Tuning a minibinder against RidA

The target was the enamine deaminase RidA, a member of the YjgF/YER057c/UK114 family, from Micrococcales.

Target sequence: MNVQDTDLVHVPPANPAAPGALASRAVVAGGLVYATVIPRREDGSIETGNANDQTEQIFANLEAVLSQAGSSLSRLVHLTIYLTDIADREAFNQVYERTVPRPFPSRCAVEVSALAVEGMKVEVTAVAAV

Starting sequence of the 73-residue minibinder: SIIAEAERALRDPNLPADERRELRELYRQLPDQREALRRIGDAPEDPYGRFRRYLRVKIRRATAEIREIIAAR

In silico complex, binder last:
Amino acid sequence: MNVQDTDLVHVPPANPAAPGALASRAVVAGGLVYATVIPRREDGSIETGNANDQTEQIFANLEAVLSQAGSSLSRLVHLTIYLTDIADREAFNQVYERTVPRPFPSRCAVEVSALAVEGMKVEVTAVAAV
Amino acid sequence: SIIAEAERALRDPNLPADERRELRELYRQLPDQREALRRIGDAPEDPYGRFRRYLRVKIRRATAEIREIIAAR
């Protein structure tokens, strides 16, 4: 068991060269993992291809952080999906359906006017059970 | 190594499906957890000391579970 049920466990940012990042990659609290994932590649750059490419990178990043926490894509509780163009939901769904095992989590998808990094088309927040 | 033992067990066609699914998840998780622990190190001033302790517990439990699945064969 974790040290205490009320403790927060902060998962450090993925980029080892930028320790001053303003967000944890995830936080574990109360048996849940709270994560935000963007289509960042291992070299720290943002995948700026089409929505399919960005979604593939997002799920790779999500799976990696869940794995560190002892969770998996099969234990997702909820996803919020931010798109700069709602038409890209179809591309997201194609990757999602082949990547996330059944039964599926709760989710919602919304269009936003912009995301934080130029060229990003997709960003996801996730909650998963440990 | 426990990773090599898990790989051999996953190649066994007679491993039951539920155990195979569980073992595959542990096999994927354990190296990621070990790598995350190595990257944090042992520095007492690390602001991520709770994550270090969390990882140590997770690694111990995953290792024990892999051994339990393998021993049941």

All structures and binding effects described here were computed, not measured.

The first mutant combined Y48F and R50Y, and its predicted affinity was much lower than that of the starting design. The binder's loop residue Tyr48 had rested against the target's His10 and Pro12. Arg50, in binder helix 3, had touched target Val9, formed a salt bridge with Asp7 and hydrogen bonded to the backbone of Leu8. Tyrosine cannot supply that positive charge, but the mutant could not be placed reliably on the target, and neither change could be blamed alone. The starting design remained the parent sequence, the one on which further changes were made.

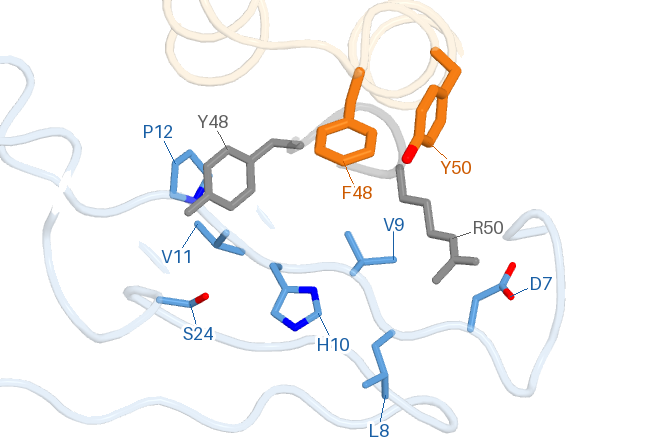
Y48F and R50Y overlaid on the parent pose near target Asp7, Val9, His10 and Pro12, with old side chains in gray, new ones in orange and target residues in blue. Each close-up shows one of several predicted models, with close polar atoms joined by dashes; the text follows the consensus of the predictions, so the two can differ.

R50L with Y54R also gave much lower predicted affinity. Tyr54, in binder helix 3, had lain against the target's Val9, Val28 and Ala69 and hydrogen bonded to the Ala69 backbone. No convincing complex emerged. The pair plausibly mismatched both sites, taking a positive charge away from an acidic residue and bringing one to a hydrophobic patch.

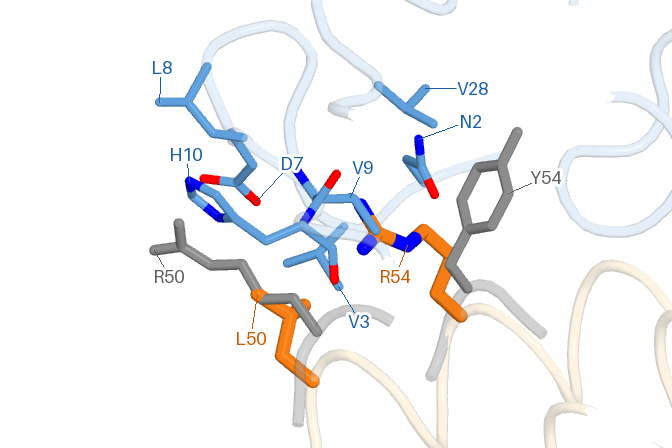
R50L and Y54R overlaid on the parent pose, with target Asp7, Leu8, Val9 and Val28.

Next came R53E and Y54A, both in helix 3, and predicted affinity again fell sharply. The binder's Arg53 had made no lasting contact with the target, while alanine at 54 was too small to cover the patch under the tyrosine ring. Lost packing was a reasonable suspect, though the binding mode was uncertain and the charge reversal may also have mattered.

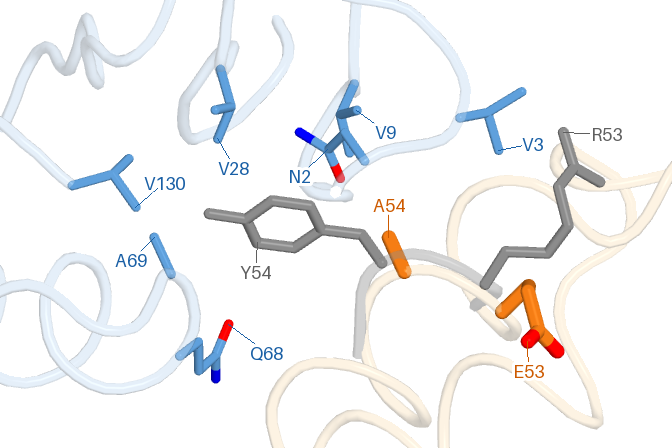
R53E and Y54A overlaid on the parent pose, with target Val3, Val9, Val28 and Ala69.

The mutant carrying E25S and R61V had lower predicted affinity. Glu25, in binder helix 2, had hydrogen bonded to target Ser74, whereas the binder's Arg61, in helix 3, had no regular partner. A serine may have been too short to keep that bond, but there was no dependable structure to check, and the two effects were not separated.

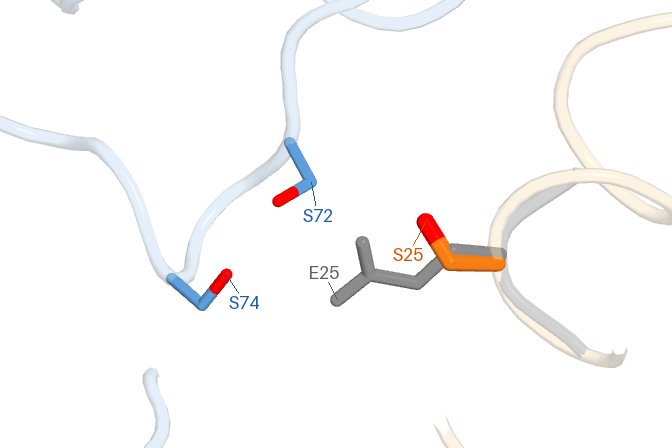
E25S overlaid on the parent pose beside target Ser72 and Ser74.

Pairing Q29E with Y48L lowered predicted affinity greatly. Gln29, in binder helix 2, had sat against target Ser67 and Gly70 and hydrogen bonded to the backbone of Ser71. Glutamate lacks the amide's hydrogen bond donor and adds a charge, while leucine at 48 lacks a flat ring to lay against target His10 and Pro12. Either could explain why no clear binding mode was found.

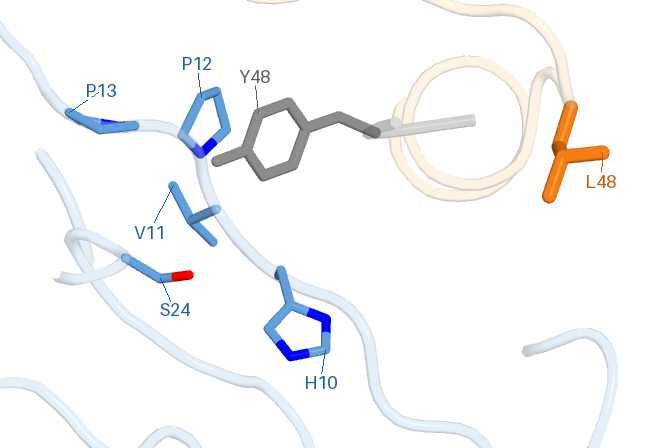
Y48L overlaid on the parent pose near target His10, Val11 and Pro12.

G49R, in helix 3, left predicted affinity about the same. Neither glycine nor arginine engaged the target consistently. Nearby, the binder's Arg53 picked up a contact with target Met1, while its Arg50 lost packing against target Asp7 and the hydrogen bond to Leu8. These shifts may have offset each other, and the parent sequence was retained.

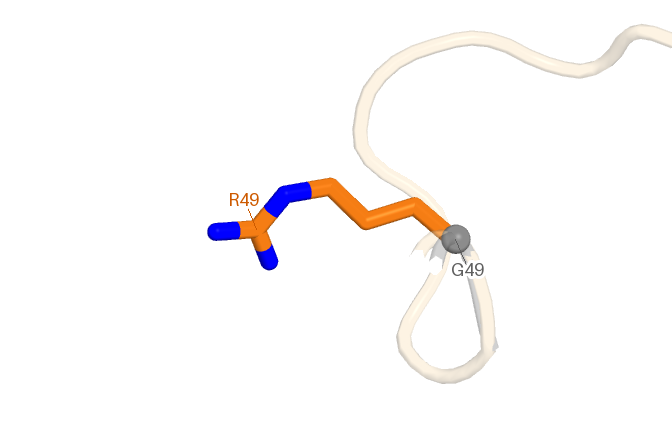
G49R, with no target residue close enough to be drawn.

With R53L alone, predicted affinity was far lower. The mutant had no trustworthy placement on the target, even though the binder's Arg53 had made no steady contact in the parent sequence. The contacts did not explain this result.

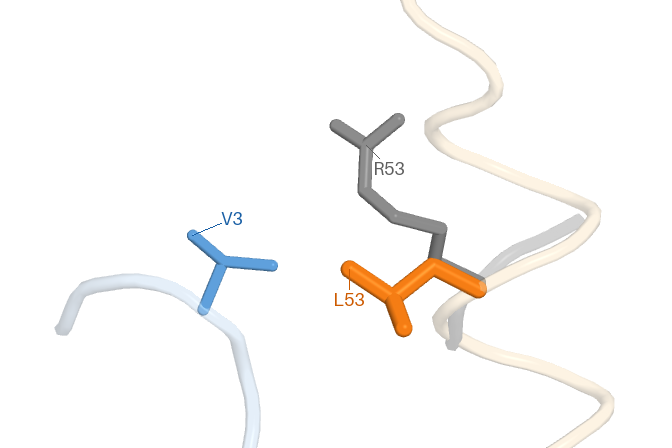
R53L overlaid on the parent pose near target Val3.

Two changes in helix 2, D32S and A36I, brought a large drop in predicted affinity. The binder's Asp32 had touched and hydrogen bonded to target Ser67, and its Ala36 had fitted against target Gln68. A branched isoleucine could be too bulky where these helices meet, but the complex was too uncertain to show a clash, and the serine could have contributed.

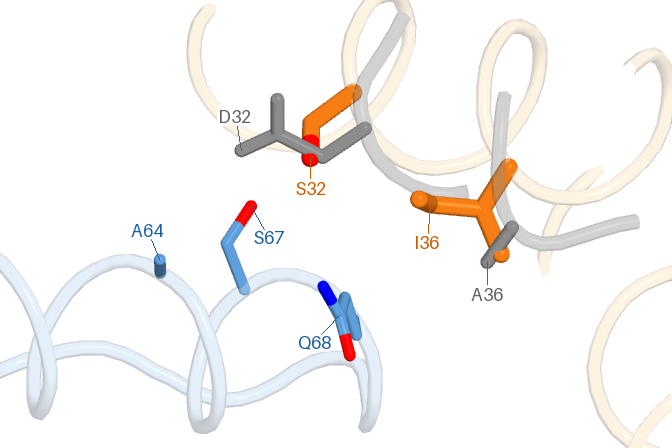
D32S and A36I with target Ala64, Ser67 and Gln68.

P31K, in helix 2, gave higher predicted affinity. Neither residue held a contact with the target, and the only difference at the interface was loss of the salt bridge between binder Arg50 and target Asp7, which hardly explained a gain. The benefit may have come from the fold: proline lacks the backbone NH needed for helical hydrogen bonding, whereas lysine suits a helix well. This mutant became the parent sequence.

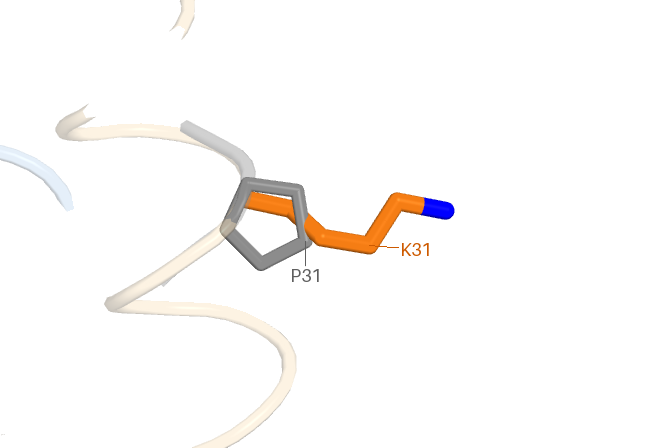
P31K, with no target residue near enough to appear.

Adding D32A and G49R raised predicted affinity further. The binder's Ala32 gave up aspartate's hydrogen bond to target Ser67 and nestled against both Ser67 and Gln68. Backbone hydrogen bonds from binder Arg28 and Gln29 to that serine also disappeared, and Arg49 found no stable partner. Since G49R had been neutral on the earlier parent sequence, alanine's compact shape and preference for helices offered a possible explanation, although D32A was never tested alone. Both changes were carried forward.

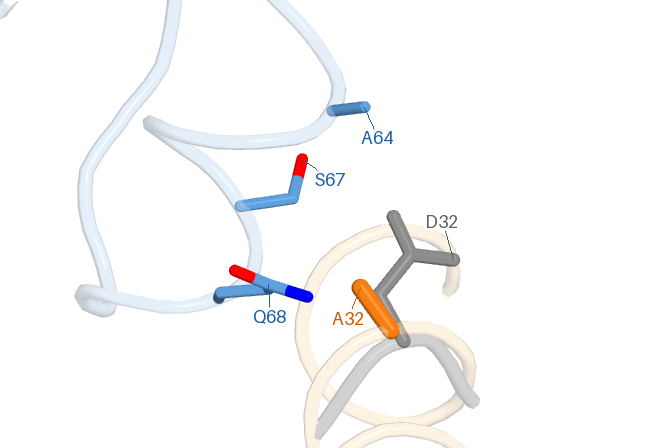
D32A with target Ala64, Ser67 and Gln68.

Predicted affinity was higher again with R53A and K58S, both in helix 3. The binder's Ala53 and Arg49 now both met target Met1. Lys58 had only grazed the target's Ala69, Gly70 and Val130, and serine just brushed Gly70. Meanwhile, binder Gln29 lost its contacts with target Ser67 and Ser71, and binder Gln33 lost its hydrogen bond to the Ser67 backbone. New packing around the target's N-terminus may have outweighed these losses, but the credit belonged to the pair, and both joined the parent sequence.

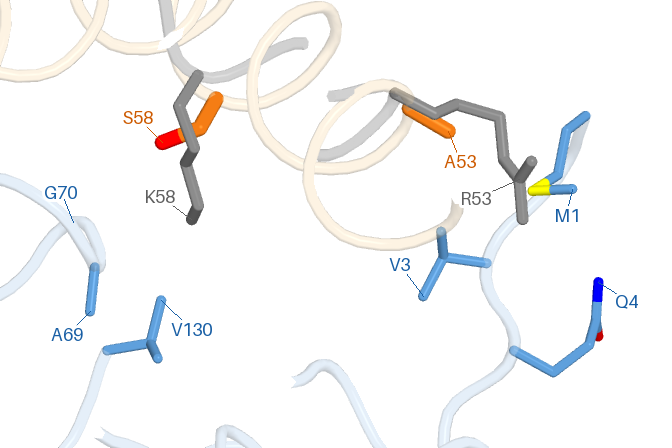
R53A and K58S with target Met1, Ala69, Gly70 and Val130.

E25I made little difference to predicted affinity. In the current parent sequence, Glu25 hydrogen bonded to target Ser72 and Ser74 and also leaned on Ser72. Isoleucine kept only the packing, suggesting that those bonds added little net benefit, perhaps because water can satisfy the same groups. The change was not kept.

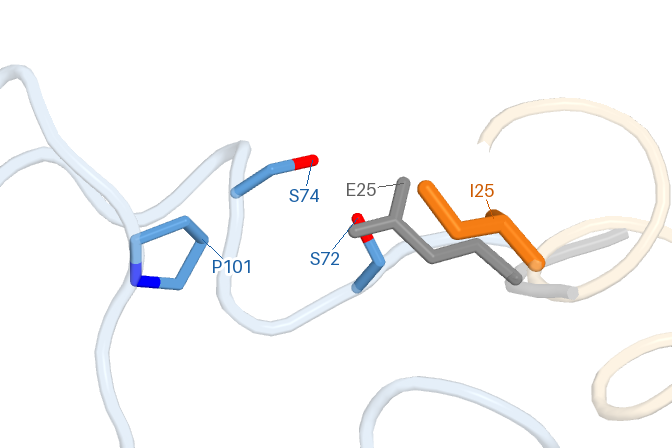
E25I with target Ser72, Ser74 and Pro101.

For Q33R, in helix 2, predicted affinity was much lower. The binder's Gln33 had lain against target Gln68 and hydrogen bonded to its backbone, and with arginine no reliable complex was obtained. The longer, charged side chain probably fitted poorly at the end of this target helix, where a neutral amide had been accommodated.

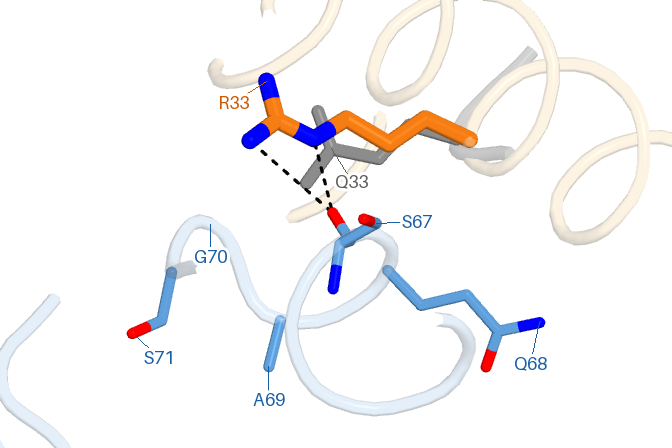
Q33R with the target stretch from Ser67 to Ser71.

R49K together with Y54W lowered predicted affinity. The binder's Lys49 still reached target Met1. Its Trp54 kept the contacts with target Val9 and Val28 and the hydrogen bond to the Ala69 backbone, but traded packing against Ala69 for Val130. The larger ring may have fitted the patch less well, though lysine could also have been a poorer partner for the methionine.

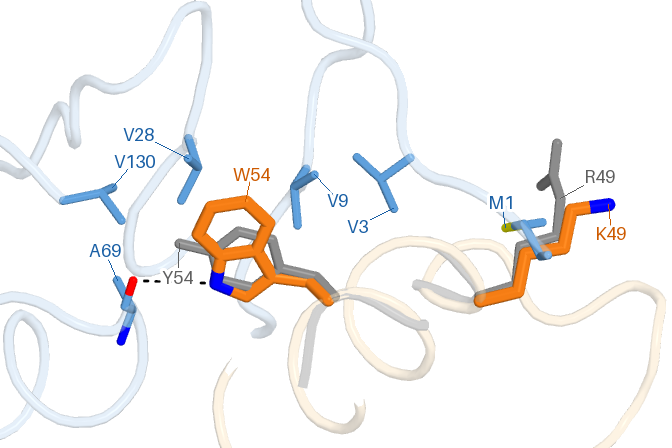
R49K and Y54W with target Met1, Val9, Val28, Ala69 and Val130.

The combination of Q29L and Y48R sent predicted affinity far lower. The binder's Gln29 had been in contact with target Gly70, and its Tyr48 had covered target His10, Val11 and Pro12. The mutant's position on the target was left unresolved. Loss of the ring was a plausible cost, but tyrosine was never replaced on its own here, so the leucine could not be ruled out.

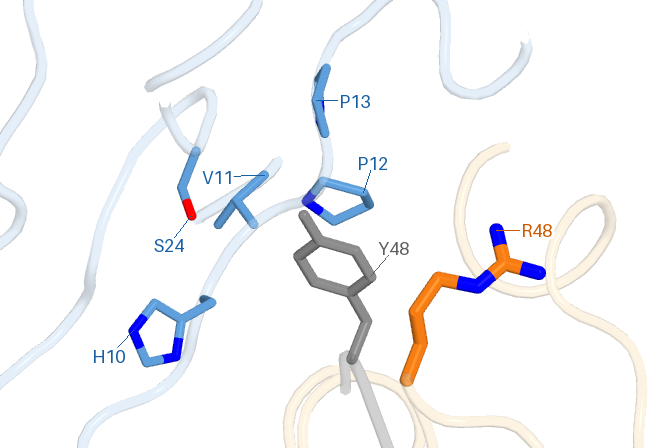
Y48R overlaid on the parent pose near target His10, Val11 and Pro12.

A mutant with E25M and Q33I likewise had much lower predicted affinity. The binder's Met25 touched target Ser72 without glutamate's hydrogen bonds, and its Ile33 lost the bond to the target's Gln68 backbone, only skimming Ser67 and Gln68. The whole binder shifted. Its Gln29 gained contacts with target Ser67, Gly70 and Ser71, but its Arg28 lost packing against target Glu63, as did its Tyr48 against target His10 and Val11. Because E25I had shed the same bonds as E25M at little cost, Q33I seemed the likelier cause.

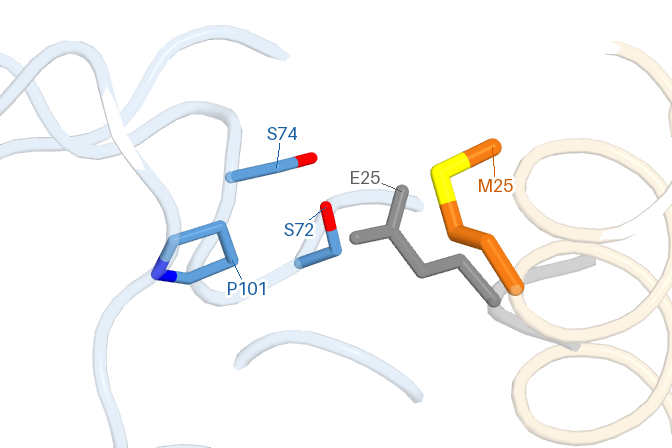
E25M with target Ser72, Ser74 and Pro101.

Predicted affinity dropped steeply with R28K in helix 2 and L55Y in helix 3. The binder's Lys28 preserved the salt bridge to target Glu63 but not arginine's packing against it. Its Tyr55 made only glancing contact with target Val11 and Gln68, where leucine had grazed Gln68, and its Phe51 gained a contact with target His10. Charge alone may not have been enough at 28, or the larger residue at 55 may have strained the binder.

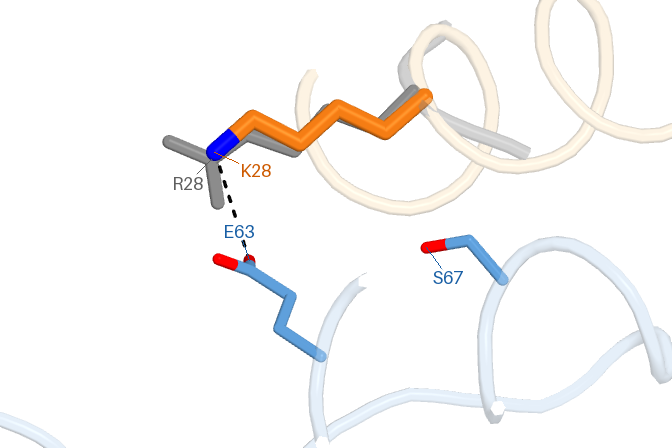
R28K with target Glu63 and Ser67.

With E25D, predicted affinity was essentially unchanged. Although shorter than glutamate, the binder's aspartate maintained the hydrogen bonds to target Ser72 and Ser74 and the packing against Ser72. The parent sequence stayed as it was.

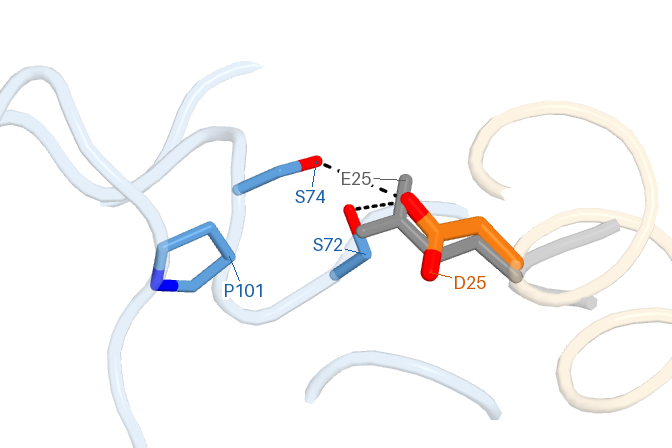
E25D with target Ser72, Ser74 and Pro101.

The best design overall carried P31K, D32A, G49R, R53A and K58S. Its predicted affinity was much higher than that of the starting design, and its interface was modelled with confidence.

Final sequence: SIIAEAERALRDPNLPADERRELRELYRQLKAQREALRRIGDAPEDPYRRFRAYLRVSIRRATAEIREIIAAR

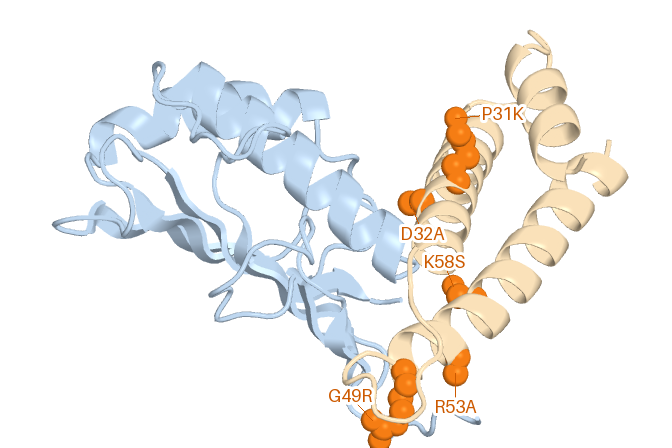
The final complex, with the target in pale blue, the binder in pale orange and side chains that differ from the start as orange spheres.

The predictions favored a binder that covered the target's hydrophobic surface with aromatic rings. Binder Tyr48 and Phe51 lay along the target stretch from Val9 to Pro12, and binder Tyr54 sat on target Val9, Val28 and Ala69 while bonding to the Ala69 backbone. Beside them, binder Arg50 once more formed its salt bridge with target Asp7 in the final model, and joined Arg49 and a small Ala53 around target Met1.

Along binder helix 2, the preferred pattern was arginine at 28 for target Glu63, glutamines at 29 and 33 for target Gly70 and Gln68, and alanines at 32 and 36 against target Ser67 and Gln68. Binder Arg21 added a contact with target Pro101. Position 25 was more forgiving, accepting glutamate, aspartate or isoleucine.

The clearest things to avoid in the binder, according to single changes, were proline at 31, arginine at 33 and leucine at 53. Every mutant that replaced its Arg28, Gln29, Ala36, Tyr48, Arg50 or Tyr54 also had lower predicted affinity, so the predictions favored keeping them, with the caution that each was changed only as part of a pair.